The target is a DinB-like domain-containing protein from Actinomycetota.

Target sequence: MSSEMLKTYRDNLDLFIALAKAFDDDSANQTSADGQWSAAFVIHHVADGEMHFATRYFNALTIDNPPIIPFNEDVYPTVLNYQGRDWRNSLALIESIGNLVVAALTPISAEQWNATSIHPELGSVTLTQLITKACEHNFAHAQQLKDIKRA

Starting minibinder sequence: GLSPLAQDLSDRYDRATREFFEEGALTYNEYDRRTKQVLAESKAALAAAEEEGTGMSPEDRQNHFNLVMAAGP

The two are predicted to dock like this:
Amino acid sequence: MSSEMLKTYRDNLDLFIALAKAFDDDSANQTSADGQWSAAFVIHHVADGEMHFATRYFNALTIDNPPIIPFNEDVYPTVLNYQGRDWRNSLALIESIGNLVVAALTPISAEQWNATSIHPELGSVTLTQLITKACEHNFAHAQQLKDIKRA
Amino acid sequence: GLSPLAQDLSDRYDRATREFFEEGALTYNEYDRRTKQVLAESKAALAAAEEEGTGMSPEDRQNHFNLVMAAGP
Repeated sequence: MSSEMLKTYRDNLDLFIALAKAFDDDSANQTSADGQWSAAFVIHHVADGEMHFATRYFNALTIDNPPIIPFNEDVYPTVLNYQGRDWRNSLALIESIGNLVVAALTPISAEQWNATSIHPELGSVTLTQLITKACEHNFAHAQQLKDIKRA
Repeated sequence: GLSPLAQDLSDRYDRATREFFEEGALTYNEYDRRTKQVLAESKAALAAAEEEGTGMSPEDRQNHFNLVMAAGP
């Protein structure tokens, strides 16, 4: 069974990837006058988010009702050295994780889409809810890249 | 039915989401600011209910959890 949500996930991530590829090293690293993130920082953020969320999908399918470990994305740029990262490496990671997620989730059943995990603040969440969040997140950051490019 | 606070938070979240995703009327930063404000107010309402020992209706609690899921990391 194919899921419309998995297609949306692929489409939204592909949109983000296409918009990121329109940058070069100078434009990707350009900081804004008002302190907003550069395109490079947005790309690093999406790569880290994809890593965390892919793990959540796989845990939901492989562990009975696993705990979700929240992450504090606000500290990542300084603690995990976004300034020193190569944004092209982060983009390549996004591409690879997206391919992995689509391959792993394409054959799963309707029951597997309803597999639950336990979030410490949210309680029980389904795999469908987790990937829906990723779809929205990645689309929002695609718009962020568009806003940065137009500024 | 939802309490007035829960309804207000849901309406504001839905409006920001529609304006951003469907209408393209908001920049990312405007959308992010509005949704983060809704999230902060929802978390504050949950914390206040817990501290005061006043029960929150199951419907209001579920609505607040849904907003936190939608707007949070």

All structures and outcomes described here come from prediction rather than from measurement.

The first trial makes the binder substitution K43->Q, which leaves predicted binding about the same. K43, in helix 2, forms a salt bridge with E121 in a target loop, whereas the neutral glutamine finds no steady partner. This charge pair therefore seems to contribute little. The starting design remains the current lead, the design on which the next substitution is made.

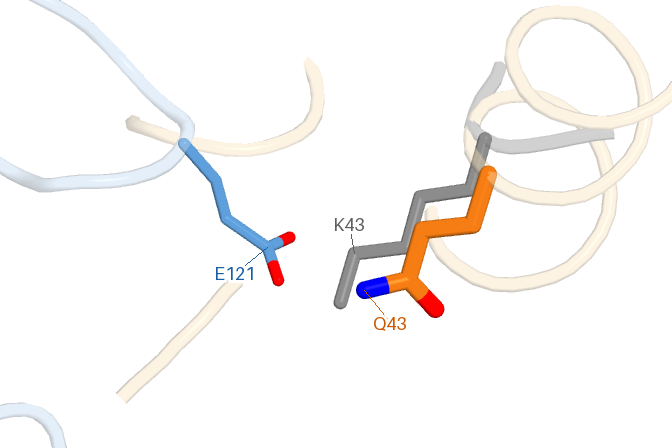
K43->Q beside target E121, with the old side chain in gray, the new one in orange and the target in blue. Only one of the repeated predictions is pictured each time, with dashes for its possible hydrogen bonds; the text follows the consensus of the predictions, so the two can differ.

In helix 3, F65->G is predicted to boost binding greatly. Neither residue does more than graze target E121 and L122, but the neighboring contacts change. Binder R61 gains a salt bridge with target E121 and binder M69 meets target H119, while binder V68 leaves target L122. A plausible reading is that the bulky ring offers little itself and keeps the helix from settling against the target. The G65 variant becomes the current lead.

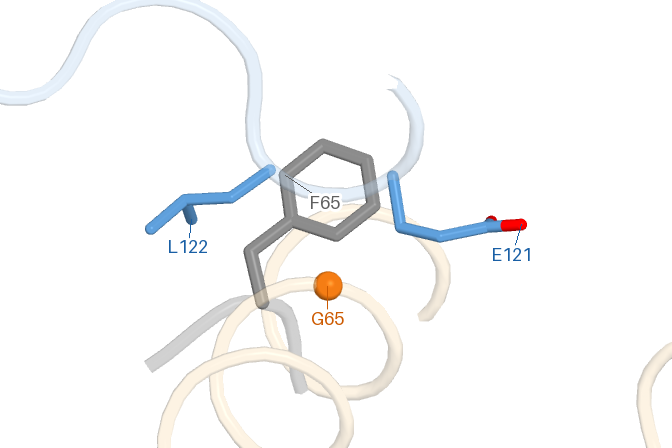
F65->G, shown with target E121 and L122.

With G65->M, the binder is predicted to bind more weakly. Methionine does rest against target E121 and L122, and binder V68 and M69 gain contacts with target L122 and V125, respectively. However, target E121 loses its contact with V68, along with both the salt bridge and the backbone hydrogen bond it receives from binder R61. Filling this space apparently displaces a better arrangement, so G65 stays.

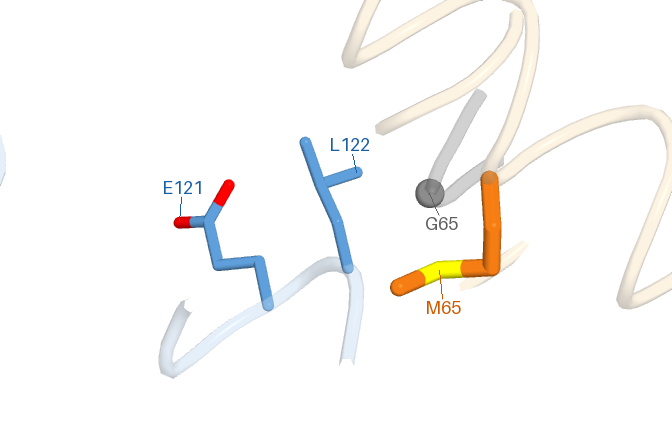
G65->M near target E121 and L122.

The substitution Y28->M, in helix 2, is strongly disfavored by the calculation. Y28 lies against A140, H141 and Q144 on a target helix, and its backbone forms a hydrogen bond with target D147. With methionine, the binder cannot be placed reliably, so there are no new contacts to interpret. The flexible chain may be a poor replacement for a broad, rigid ring. Y28 is retained.

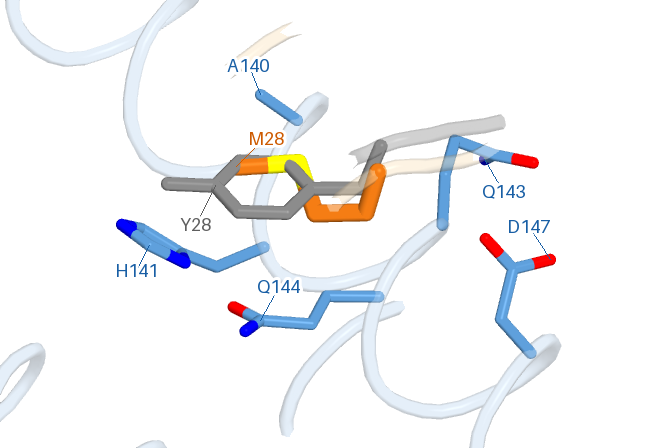
Y28->M with target A140, H141, Q143, Q144 and D147.

In helix 1, T17->Y is favored by the calculation. Threonine makes no consistent contact with the target, but tyrosine both leans on target E136 and forms a hydrogen bond with it. The gain probably comes from reach: a tyrosine ring can cover the carbon stem of a glutamate while presenting a hydroxyl to its carboxylate. Y17 joins G65 in the current lead.

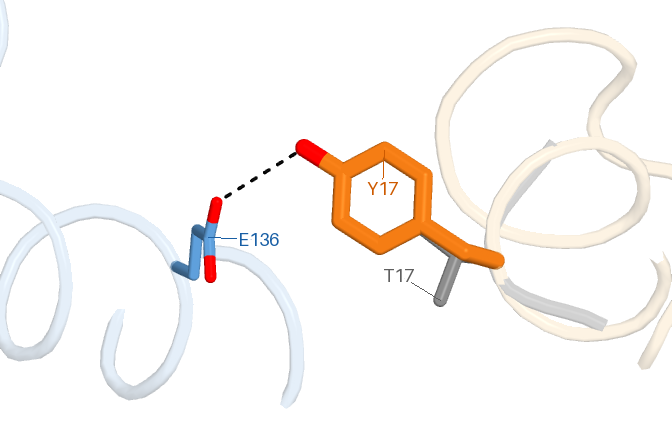
T17->Y beside target E136.

The next trial, G65->L, is predicted to diminish binding. Leucine only brushes target E121 and L122, yet the surrounding changes repeat those seen with methionine. Binder R61 loses both of its links to E121, binder V68 shifts from E121 to L122, and binder M69 picks up target V125. Phenylalanine, methionine and leucine all fare worse than glycine, which suggests that bulk is the problem here. The current lead is unchanged.

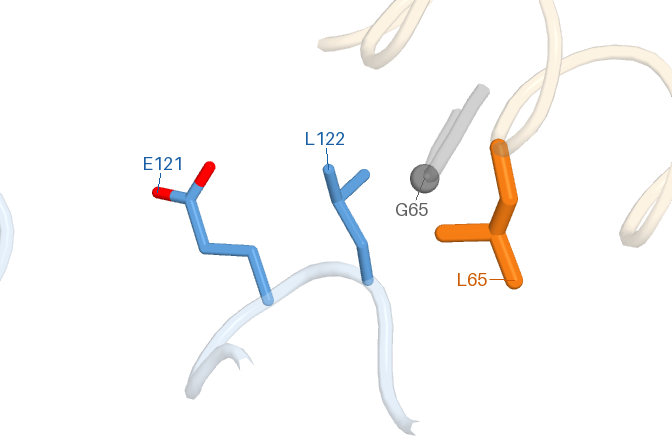
G65->L, shown with target E121 and L122.

The variant carrying M69->F is predicted to bind more tightly. In the current lead, this helix 3 methionine touches target H119, L122 and L130, and its backbone accepts a hydrogen bond from target K133. Phenylalanine gives up L130 and that bond, keeps H119 and L122, and spreads onto target V125, Q129 and K133. The flat ring seems better suited to this patch, where the target's strands meet a helix. F69 is carried forward.

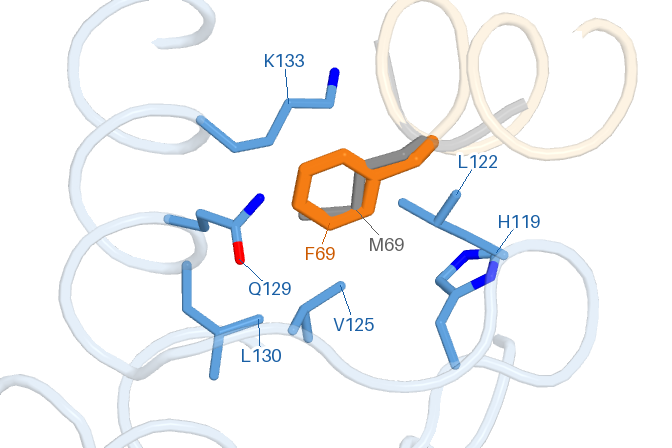
M69->F among target H119, L122, V125, Q129, L130 and K133.

In the binder's terminal loop, G72->T makes little difference to predicted binding. Both residues bond to target K133 through the backbone, an interaction that needs no particular side chain. Binder P73 gains a contact with target F53 and a backbone hydrogen bond to target R56, while binder R61 loses its salt bridge with target E121. These changes may be minor or may offset one another, and G72 is kept.

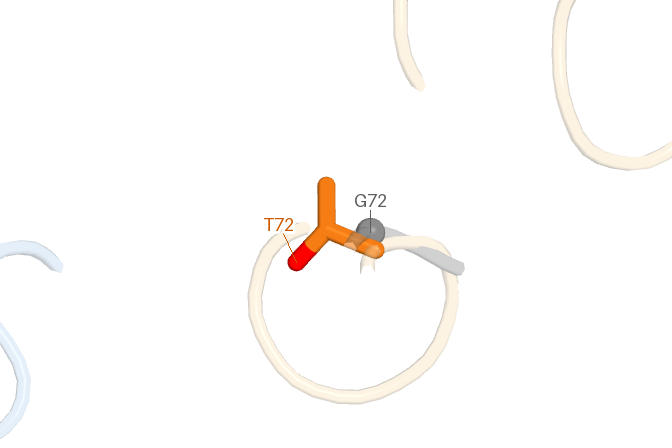
G72->T, with no target residue near enough to be drawn.

The calculation heavily disfavors A71->W, in helix 3. Like alanine, tryptophan only skims target K133, so its size brings no useful contact of its own. Although binder P73 gains a backbone hydrogen bond to target R56, binder F69 leaves target V125, and target E121 loses its salt bridge with binder R61 and its contact with binder V68. The large indole may disturb the seating of the helix. A71 remains.

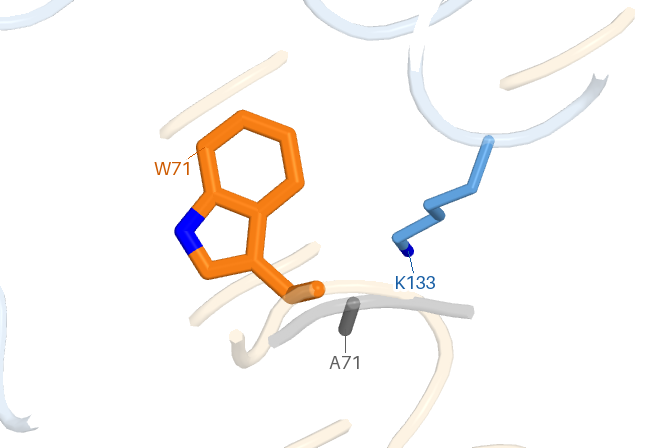
A71->W next to target K133.

With Y28->Q, the binder is predicted to bind far more weakly. Glutamine keeps only a glancing contact with target Q144 and loses the tyrosine's interactions with target A140, H141 and D147. Distant contacts change too: binder K36 pairs with target D74, for example, while binder A70 loses its backbone hydrogen bond to target K133. Such scattered changes suggest that the binder shifts without the ring to anchor it. The substitution is set aside.

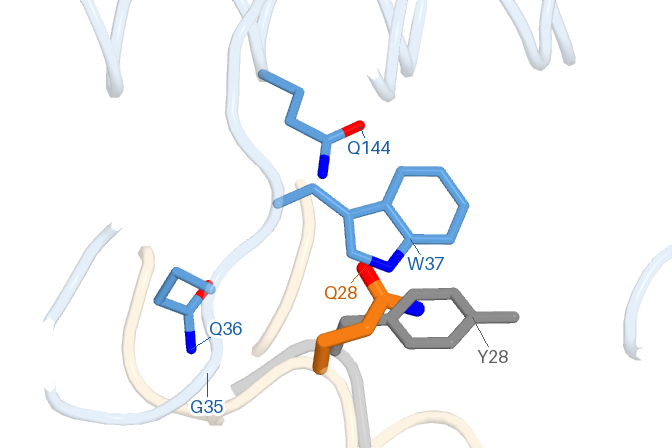
Y28->Q, with the old binder laid onto the new pose, near target G35, Q36, W37 and Q144.

In helix 1, F21->L is predicted to diminish binding. Phenylalanine spans target E136 and F139, whereas leucine holds only F139. Both side chains are hydrophobic, so the difference probably lies in the greater reach and flat face of the ring. The current lead keeps F21.

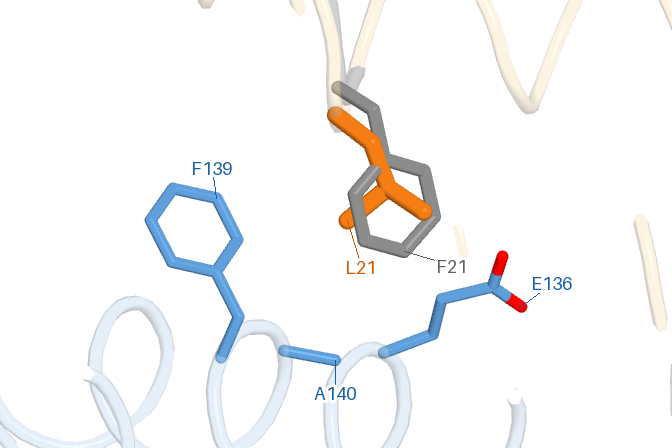
F21->L with target E136, F139 and A140.

The calculation is essentially indifferent to H64->L, in helix 3. Histidine makes only marginal contact with target E121, and leucine has no steady partner. Binder L46 and N66 gain contacts with target E121 and L122, respectively, while the salt bridge from binder R61 disappears. Position 64 appears peripheral, and the substitution is not adopted.

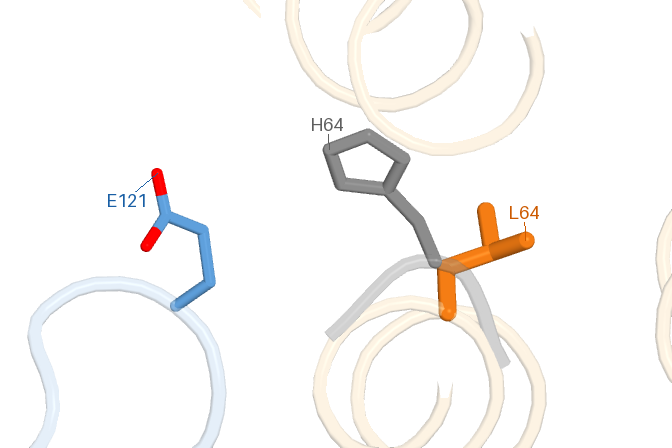
H64->L near target E121.

The substitution F20->L, in helix 1, is disfavored by the calculation. In the current lead, F20 lies across target F139, A140 and Q143. Leucine preserves the contacts with A140 and Q143 but not with F139. Losing this contact between two aromatic residues is a likely cause, and F20 stays.

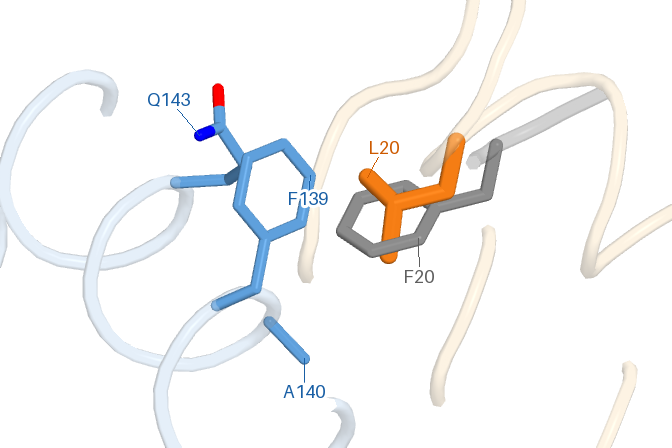
F20->L beside target F139, A140 and Q143.

In helix 2, N29->S leaves predicted binding much as it is. Asparagine rests against Q36 in a target loop and forms a hydrogen bond with it, while the shorter serine scarcely reaches target Q36 and D147. The bond seems to be worth little, perhaps because water can satisfy the same polar groups. N29 is retained.

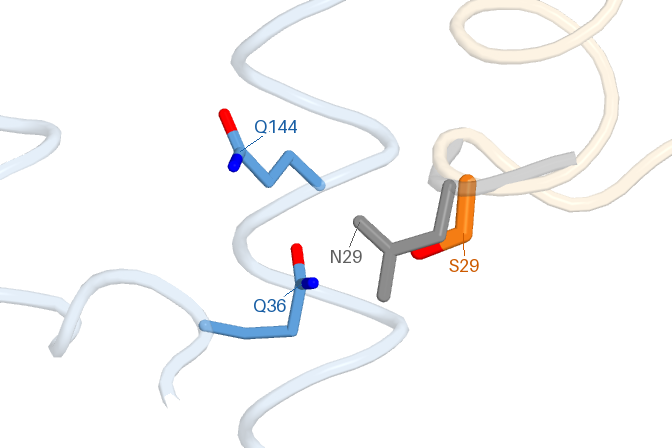
N29->S with target Q36 and Q144.

The variant with N66->I, in helix 3, is predicted to bind about as tightly as the current lead. Isoleucine turns a faint contact with target L122 into a firm one, and binder L46 meets target E121, but binder R61 loses its salt bridge. That bridge also disappears in other neutral trials, so its loss alone is unlikely to explain the results at positions 65 and 71. N66 is kept.

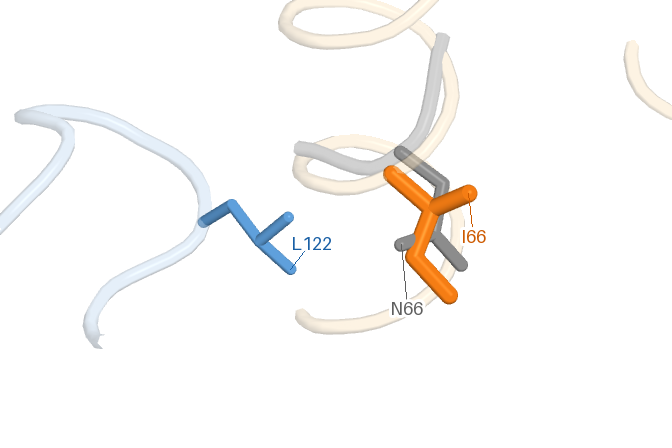
N66->I next to target L122.

The substitution F21->E is predicted to diminish binding. Like leucine, glutamate keeps the contact with target F139 and loses the one with target E136. In addition, binder Y17 loses its hydrogen bond to E136. Repulsion between the two glutamates may contribute, although the missing ring is the explanation common to both variants. F21 stays in place.

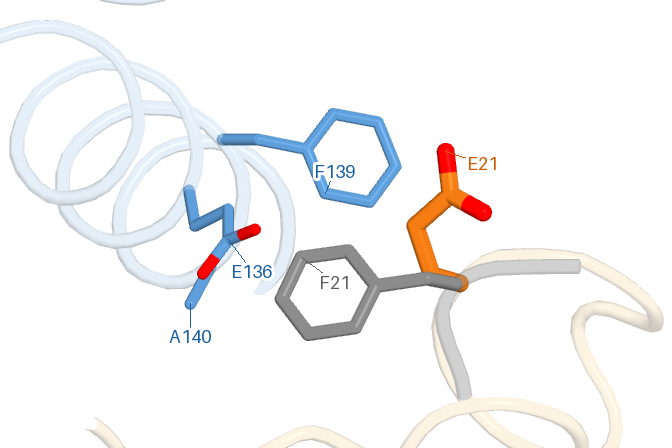
F21->E, shown with target E136, F139 and A140.

With F20->I, the design is predicted to bind much more weakly. The phenylalanine covers target F139, A140 and Q143, but the isoleucine variant yields no trustworthy model of the complex, so contacts cannot explain why it fares worse than leucine. Branching close to the backbone may add a poor fit to the loss of the ring. The current lead stands.

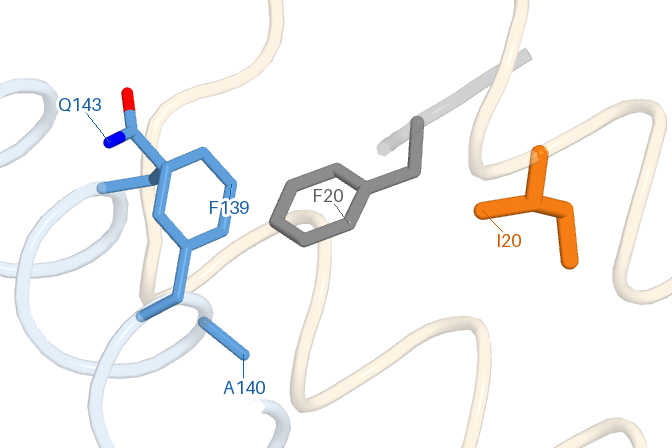
F20->I, with the variant laid onto the earlier design's pose, beside target F139, A140 and Q143.

The calculation strongly disfavors Y28->E. Glutamate still touches target A140 and Q144, keeps the backbone hydrogen bond to target D147 and even adds a hydrogen bond to Q144, but it loses target H141. A negative charge near D147 may be costly. Since neutral methionine and glutamine also fare very poorly, the simpler inference is that this site needs the broad tyrosine side chain. Y28 remains.

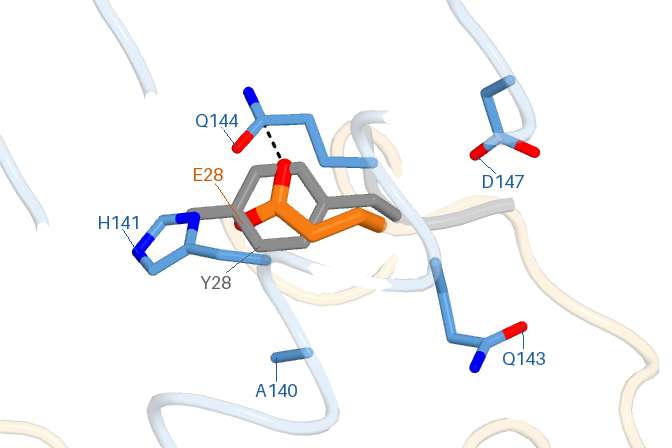
Y28->E among target A140, H141, Q143, Q144 and D147.

In helix 3, F69->I is predicted to diminish binding sharply. Where the ring covers target H119, L122, V125, Q129 and K133, isoleucine rests only on L122, with a backbone hydrogen bond to K133. The salt bridge from binder R61 is lost, binder V68 leaves target E121, and binder P73 leaves target F71. A compact, branched side chain seems unable to span this patch, so F69 is retained.

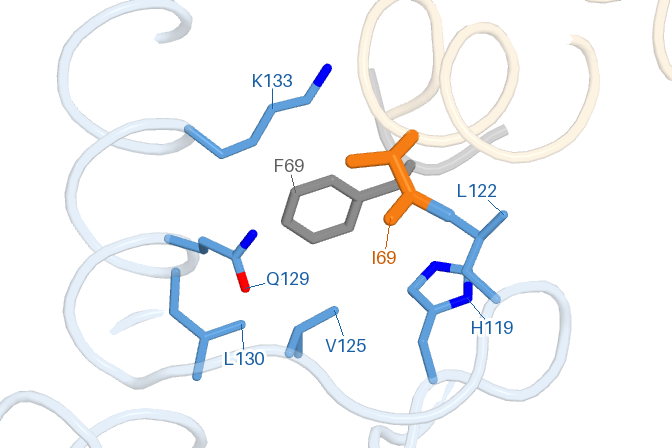
F69->I with target H119, L122, V125, Q129, L130 and K133.

The best design of the series combines T17->Y, F65->G and M69->F. It is predicted to bind far more tightly than the starting design, and its interface is modelled with confidence.

Final minibinder sequence: GLSPLAQDLSDRYDRAYREFFEEGALTYNEYDRRTKQVLAESKAALAAAEEEGTGMSPEDRQNHGNLVFAAGP

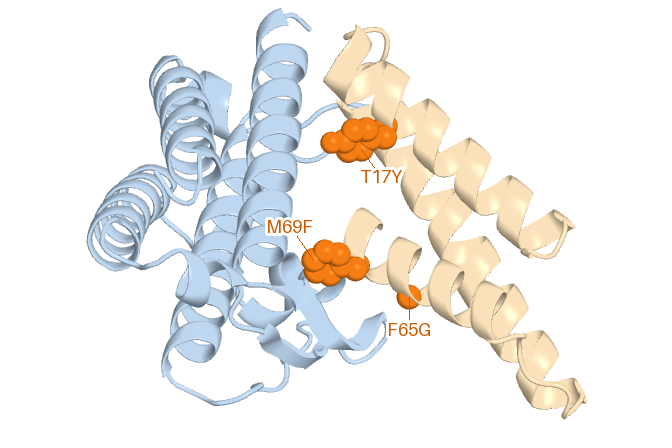
The whole final complex, with the target in pale blue, the binder in pale orange and the side chains that differ from the start as orange spheres.

Against this target, the predictions favor aromatic side chains on two patches. Along the target helix that carries E136 to D147, binder Y28 covers target A140, H141 and Q144, binder F20 and F21 share target F139, and binder Y17 adds a hydrogen bond to target E136. On the patch formed by target H119, L122, V125, Q129 and K133, phenylalanine at binder position 69 is favored over methionine and strongly favored over isoleucine.

Nearby, the predictions favor small binder residues, G65 and A71, which appear to let helix 3 settle with R61 and V68 against target E121. The backbones of binder A70 and G72 also bond to target K133. Binder positions 29, 43, 64, 66 and 72 tolerate the substitutions tried, even when a hydrogen bond or salt bridge is lost. The changes to avoid, according to the predictions, are adding bulk at binder positions 65 or 71 and replacing the rings at 20, 21, 28 or 69 with smaller, non-aromatic side chains.